Student: The target is a transglycosylase from Clostridium botulinum, possibly just one domain of it, and the binder is a nanobody.

Target sequence: MENYNIVICDRCKKEINIGEDSLKEKKINNDVVKYFECDRCGKKYIYIVEDEFTMLKQNKICKLQKKVERELQGLNEKKVIKYNKDIRKIMKDVTEYQRRIKRKYENF

Starting nanobody: QVQLVETGGGLVQPGGSLRLSCTASGFTFSINVMTWYRQAPGKQRELVAVINSSGRLANYTDSVRGRFTISRDNTKNMVYLQMNSLKPEDTAVYYCNVMGSESWGQGTQVTVSS

What does the site look like?

Tutor: It is mostly helical, mixing hydrophobic target residues such as Leu72, Val80, Ile81 and Met91 with polar ones such as Glu69, Gln73, Glu77, Asn84 and Arg88. All structures and outcomes here are computed, not measured, and real binding may differ. Numbering runs sequentially along each chain, with no antibody scheme. Each candidate is made from the incumbent, the best design so far, and compared with it.

Student: What happens with Leu57 to Val, in the binder's CDR2 loop?

Tutor: Predicted binding is improved, and this candidate becomes the incumbent. Leucine rests against target Leu72 and Gln73, while valine keeps Leu72 and meets Glu69 instead. The shorter, branched side chain may fit this stretch of helix more neatly.

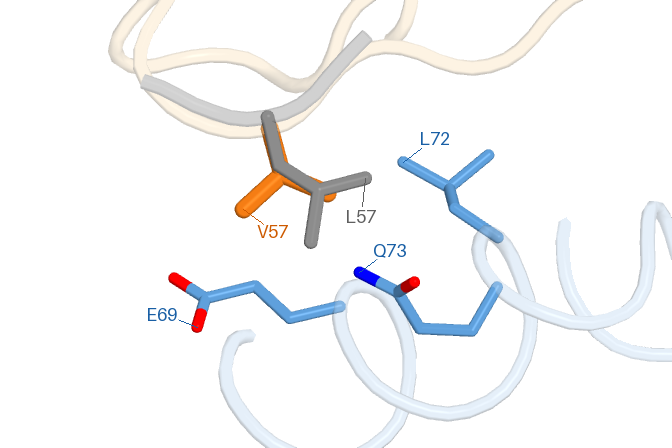
Leu57 to Val, with the old side chain in gray, the new one in orange, and target Glu69, Leu72 and Gln73 in blue. Throughout, dashed lines are the polar contacts of just the one model drawn; the text counts only contacts that most of the models share.

Student: And Asn32 to Thr, in CDR1?

Tutor: That is expected to be a weaker binder. Asparagine hydrogen-bonds to target Arg88, whereas threonine makes no lasting contact. Its hydroxyl sits closer to the backbone and probably falls short.

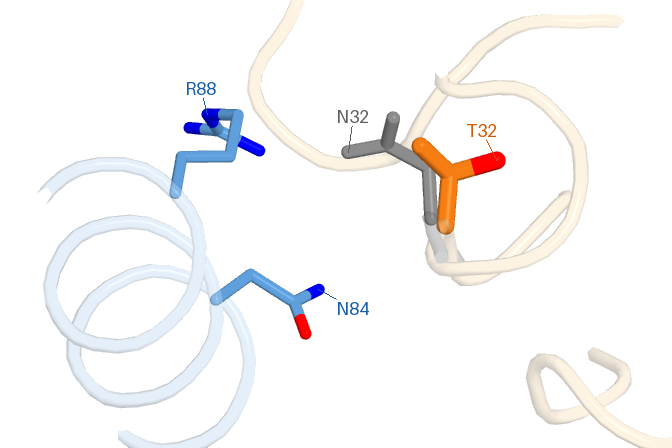
Asn32 to Thr, beside target Asn84 and Arg88.

Student: How about Asn59 to Gln, in CDR2?

Tutor: Predicted binding is reduced. Asn59 hydrogen-bonds to the backbone of target Leu72 and Gln73 and leans on Leu75. Glutamine still touches these residues but loses the bond to Leu72. A backbone offers little give, so the extra methylene likely carries the amide out of position.

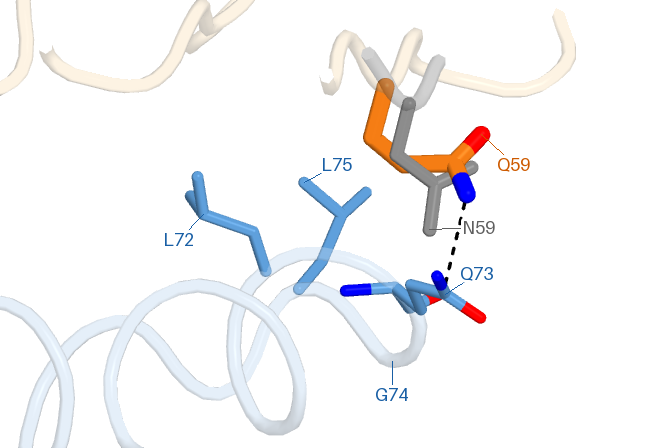
Asn59 to Gln, with target Leu72, Gln73, Gly74 and Leu75.

Student: What does Ile31 to Asn do in CDR1?

Tutor: It is predicted to be very harmful. Isoleucine lies against target Ile87, Arg88 and Met91, and with asparagine the nanobody has no reliable placement. A polar amide is presumably a poor partner for that largely greasy patch.

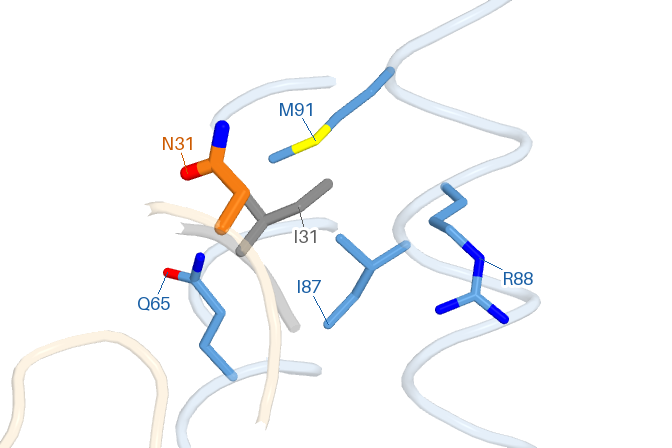
Ile31 to Asn, near target Gln65, Ile87, Arg88 and Met91.

Student: Suppose Ile31 to Asn comes with Asn52 to Arg, in CDR2?

Tutor: The calculation strongly disfavors the pair. It replaces both the hydrophobic contact of Ile31 and the amide that bonds to target Glu69, and no dependable complex emerges. Arginine might seem suited to a glutamate, but its effect cannot be read when Asn31 alone already fares so poorly.

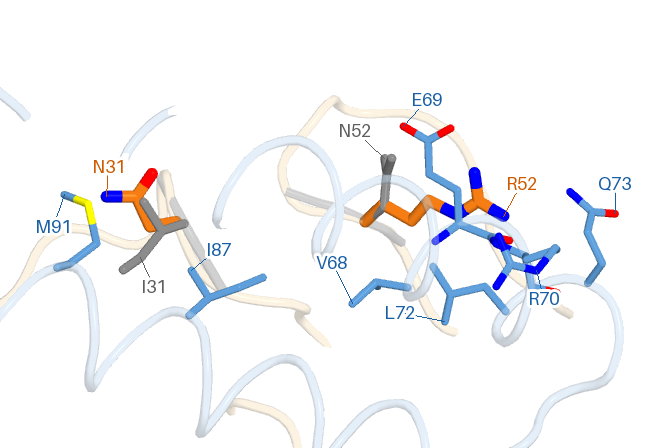
Ile31 to Asn and Asn52 to Arg, laid onto the incumbent's pose, with target Glu69, Leu72, Ile87 and Met91.

Student: What about Asn32 to Tyr?

Tutor: This replacement is predicted to be harmful. The amide that bonds to target Arg88 is gone, and the binding arrangement becomes uncertain. With both threonine and tyrosine losing, asparagine's particular reach and bonding geometry seem to matter.

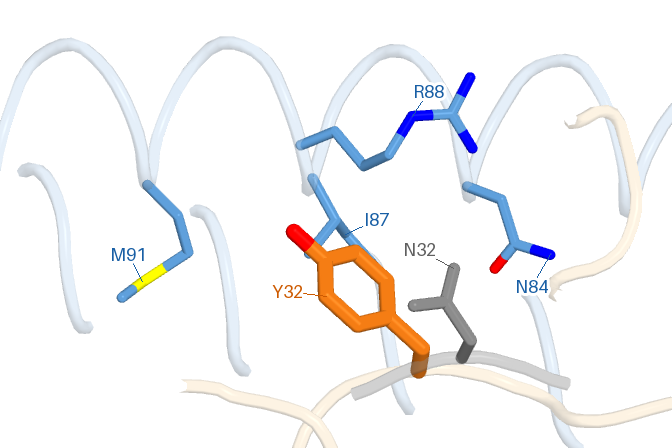
Asn32 to Tyr, with target Asn84, Ile87, Arg88 and Met91.

Student: And Gly100 to Ala, in CDR3?

Tutor: Predicted binding is greatly reduced. Glycine only grazes target Ile81, yet adding a methyl group leaves the nanobody without a convincing position. That faint contact does not explain the loss. Perhaps space is tight, or the loop needs a backbone shape that glycine adopts most easily.

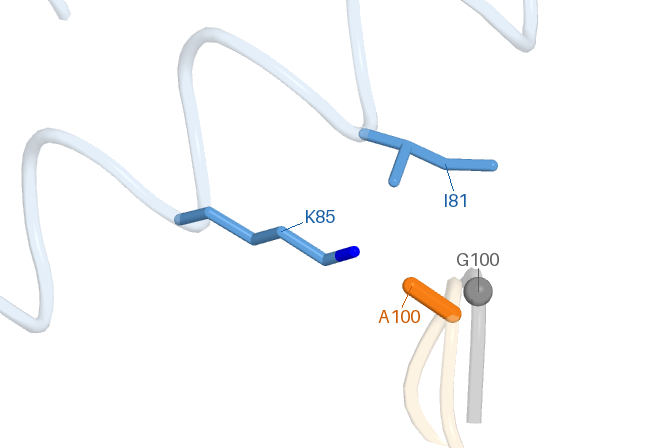
Gly100 to Ala, laid onto the incumbent's pose, near target Ile81 and Lys85.

Student: Next door, how does Met99 to Tyr fare?

Tutor: It is expected to be a much weaker binder. Methionine fits against target Glu77, Val80 and Ile81, while the tyrosine candidate cannot be placed with confidence. A large, rigid ring may not fit where a flexible chain does.

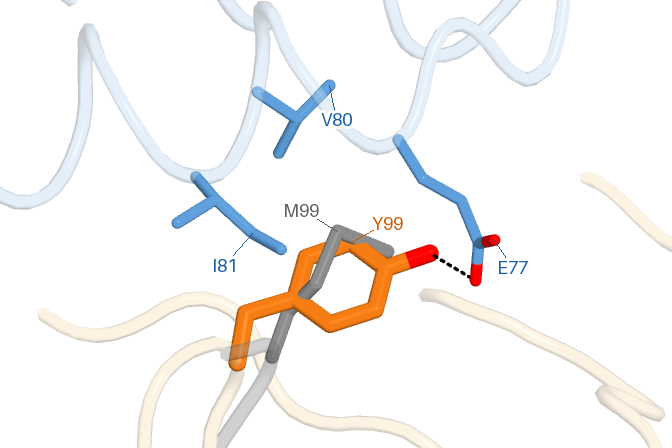
Met99 to Tyr, facing target Glu77, Val80 and Ile81.

Student: What comes of Asn59 to Lys?

Tutor: It is strongly disfavored by the calculation. The amide that bonds to the backbone of target Leu72 and Gln73 gives way to a long, charged chain, and no trustworthy arrangement remains. Like the glutamine result, this suggests that a short amide suits the spot.

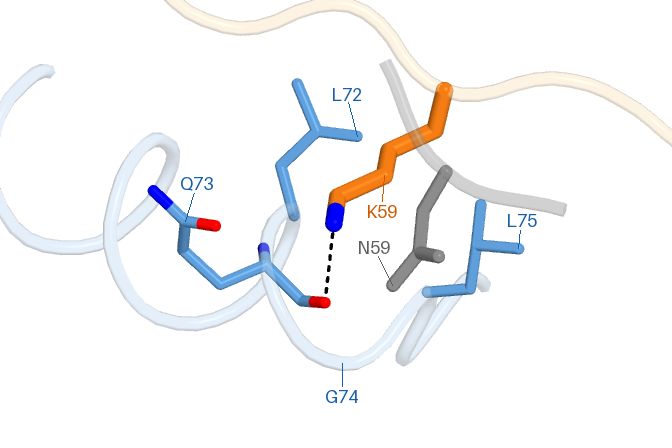
Asn59 to Lys, alongside target Leu72, Gln73, Gly74 and Leu75.

Student: What about Ile51 to Gly in CDR2, with Val98 to Lys in CDR3?

Tutor: Together they are predicted to be very harmful. Ile51 only brushes target Leu72, as Val98 does target Arg88, and the new contacts are uncertain. Glycine could remove support within the nanobody, and lysine could repel the arginine, but neither effect is isolated.

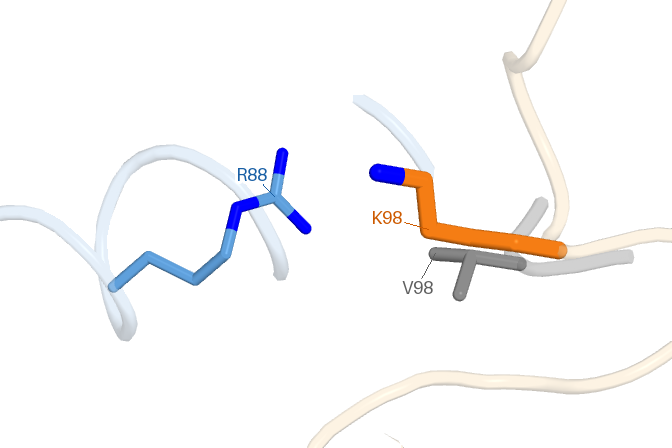
Val98 to Lys, beside target Arg88.

Student: And Thr28 to Ala in CDR1, with Val57 to Gln?

Tutor: Predicted binding is sharply reduced. Thr28 has no persistent target contact, Val57 sits against target Glu69 and Leu72, and the candidate has no clear binding position. Losing valine's compact hydrophobic surface is a plausible cause, though the other replacement may contribute.

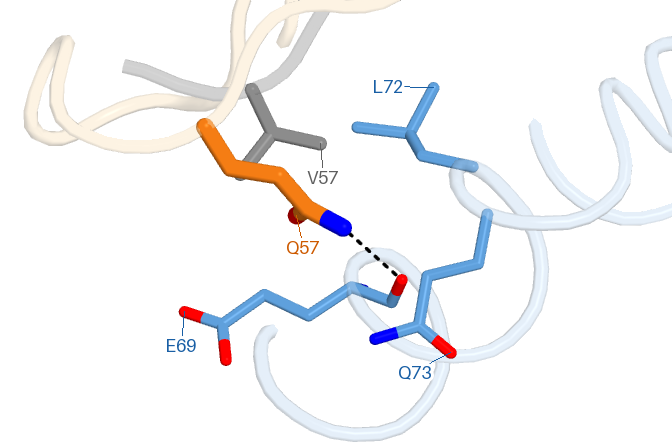
Val57 to Gln, with target Glu69, Leu72 and Gln73.

Student: How do Asn59 to Met and Gly100 to Leu fare together?

Tutor: A far weaker binder is expected. Methionine cannot reproduce asparagine's bonds to the target backbone, and leucine adds bulk where glycine skims target Ile81. Either could explain why the complex is no longer reliably modelled.

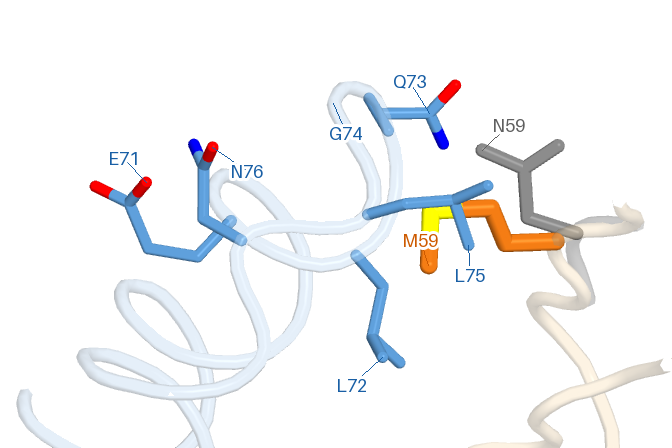
Asn59 to Met, laid onto the incumbent's pose, with the target stretch from Glu71 to Asn76.

Student: What of Ser30 to Thr in CDR1, plus Asn59 to Thr?

Tutor: This candidate is heavily disfavored by the calculation. Its placement is too doubtful to assign contacts. Ser30 has no regular target partner, so I suspect that threonine at 59 cannot reach the backbone of target Leu72 and Gln73, although the pair does not prove it.

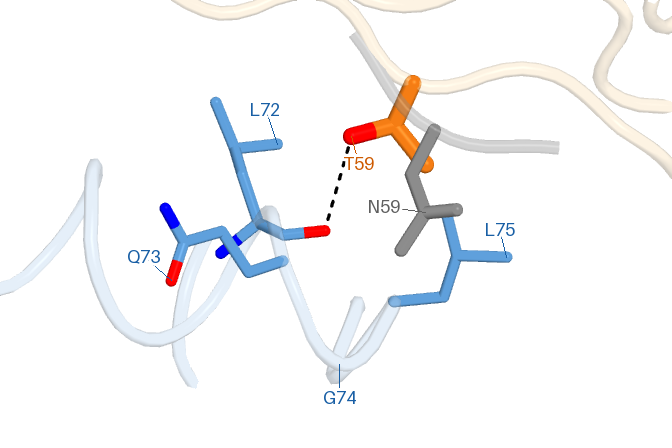
Asn59 to Thr, near target Leu72, Gln73, Gly74 and Leu75.

Student: What does Met99 to Ile do?

Tutor: It is predicted to be helpful, and it joins Val57 in the new incumbent. Isoleucine keeps methionine's contacts with target Glu77, Val80 and Ile81 and adds Asn84. Elsewhere, the backbone of binder Val33 gains a hydrogen bond to target Asn84, and binder Asn32 settles against target Arg88. A more compact side chain may let CDR1 sit closer to the helix.

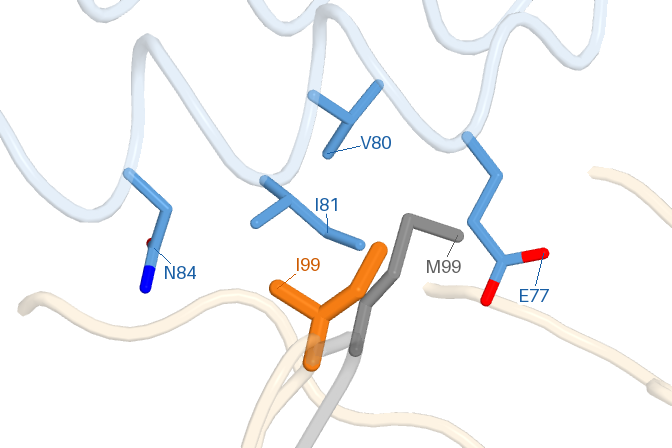
Met99 to Ile, with target Glu77, Val80, Ile81 and Asn84.

Student: And Ser53 to His in CDR2, together with Ile99 to Ala?

Tutor: This is expected to be a stronger binder, so both replacements are carried forward. Serine hardly reaches target Gln65, whereas histidine rests against it. Alanine gives up target Glu77, Val80 and Ile81, but still touches Asn84 and now bonds to it through its own backbone.

The rest of the interface shifts too. Binder Ile31 gains a backbone hydrogen bond to target Gln65, binder Val33 meets target Val68, and framework Leu47 of the binder meets target Glu77. Target Arg88 loses its contacts with binder Ile31 and Asn32, including the hydrogen bond. More bulk in one loop and less in another may reseat the nanobody, but neither replacement can take the credit alone.

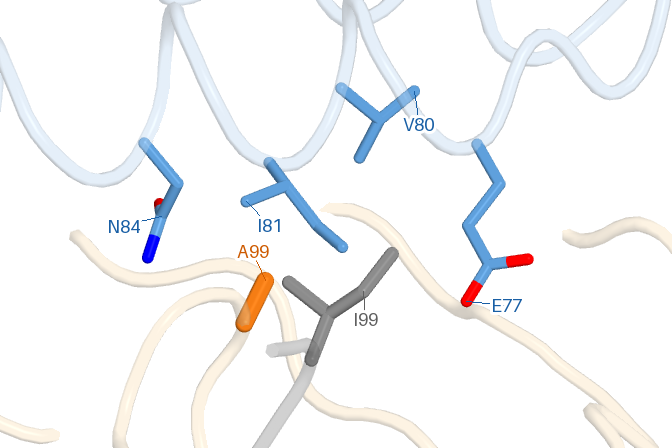
Ile99 to Ala, facing target Glu77, Val80, Ile81 and Asn84.

Student: How about Phe29 to Met, in CDR1?

Tutor: Predicted binding is reduced. Neither side chain holds a contact with the target, but binder Ile31 loses its backbone bond to target Gln65 and its contact with target Ile87. Phenylalanine probably supports the loop from within, positioning its neighbors.

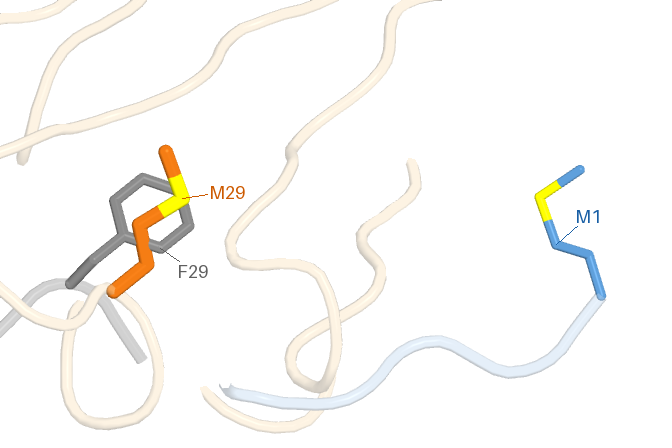
Phe29 to Met, with target Met1.

Student: What happens with Ile31 to His?

Tutor: The calculation disfavors it. Histidine keeps the backbone bond to target Gln65 and the contact with Met91, but loses Ile87. Binder Thr28 now touches target Met91, apparently without making up the difference. As with asparagine, a more polar residue seems to serve this patch less well than isoleucine.

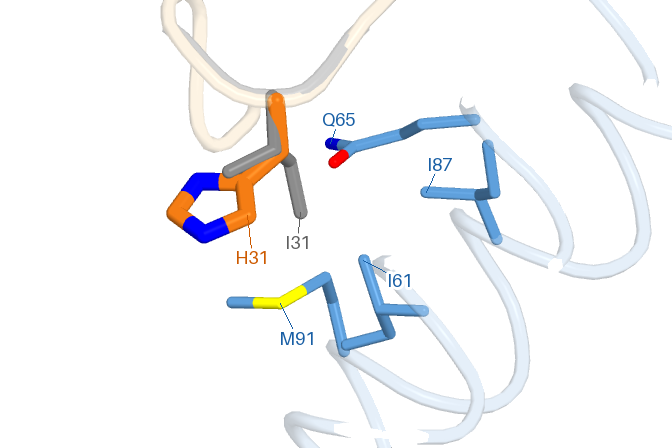
Ile31 to His, among target Ile61, Gln65, Ile87 and Met91.

Student: And Asn52 to Thr with Gly100 to Ile?

Tutor: That combination is predicted to be very harmful. In the incumbent, Asn52 bonds to target Glu69, and Gly100 lightly brushes target Ile81, Lys85 and Arg88. The candidate has no well-defined placement. A lost hydrogen bond, a crowded or strained CDR3, or both could be responsible.

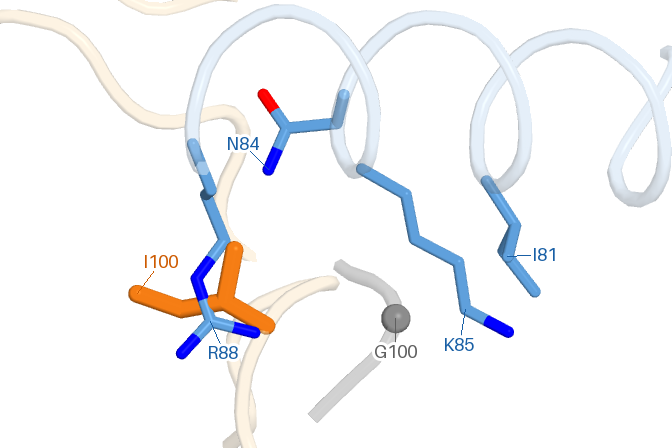
Gly100 to Ile, laid onto the incumbent's pose, with target Ile81, Asn84, Lys85 and Arg88.

Student: Which design is best overall?

Tutor: It is the incumbent carrying Ser53 to His, Leu57 to Val and Met99 to Ala relative to the start. Its predicted binding is greatly improved over the starting nanobody, and its interface is modelled with confidence.

Final nanobody: QVQLVETGGGLVQPGGSLRLSCTASGFTFSINVMTWYRQAPGKQRELVAVINHSGRVANYTDSVRGRFTISRDNTKNMVYLQMNSLKPEDTAVYYCNVAGSESWGQGTQVTVSS

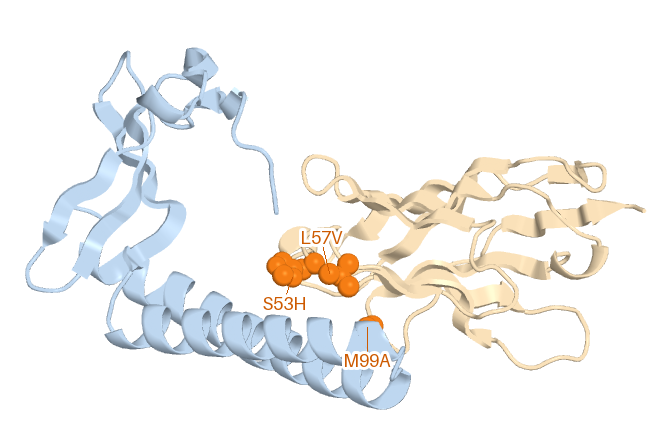
The whole final complex, with the target in pale blue, the binder in pale orange, and side chains that differ from the start as orange spheres.

Student: So what does this target want from a binder?

Tutor: The predictions favor aliphatic side chains over the target's hydrophobic patches. Binder Ile31 covers target Ile87 and Met91, binder Val33 covers target Val68 and Val80, and binder Val50 and Val57 meet target Leu72. The binder's framework contributes too, with Leu47 against target Leu75 and Glu77, and Tyr37 bonding to that glutamate. Of these positions, only 31 and 57 are probed by replacements.

They also favor short amides for hydrogen bonding: binder Asn59 to the backbone of target Leu72 and Gln73, binder Asn32 to target Asn84 in the final arrangement, and binder Asn52 to target Glu69, though Asn52 is never changed alone. Position 99 does best with a compact residue, either isoleucine or, better still, alanine paired with His53 against target Gln65.

The calculation argues against polar residues at binder position 31, an aromatic ring at 99, and replacing Asn32 or Asn59. It also favors keeping Phe29 and Gly100, which make little or no target contact but may allow their loops to fit the site.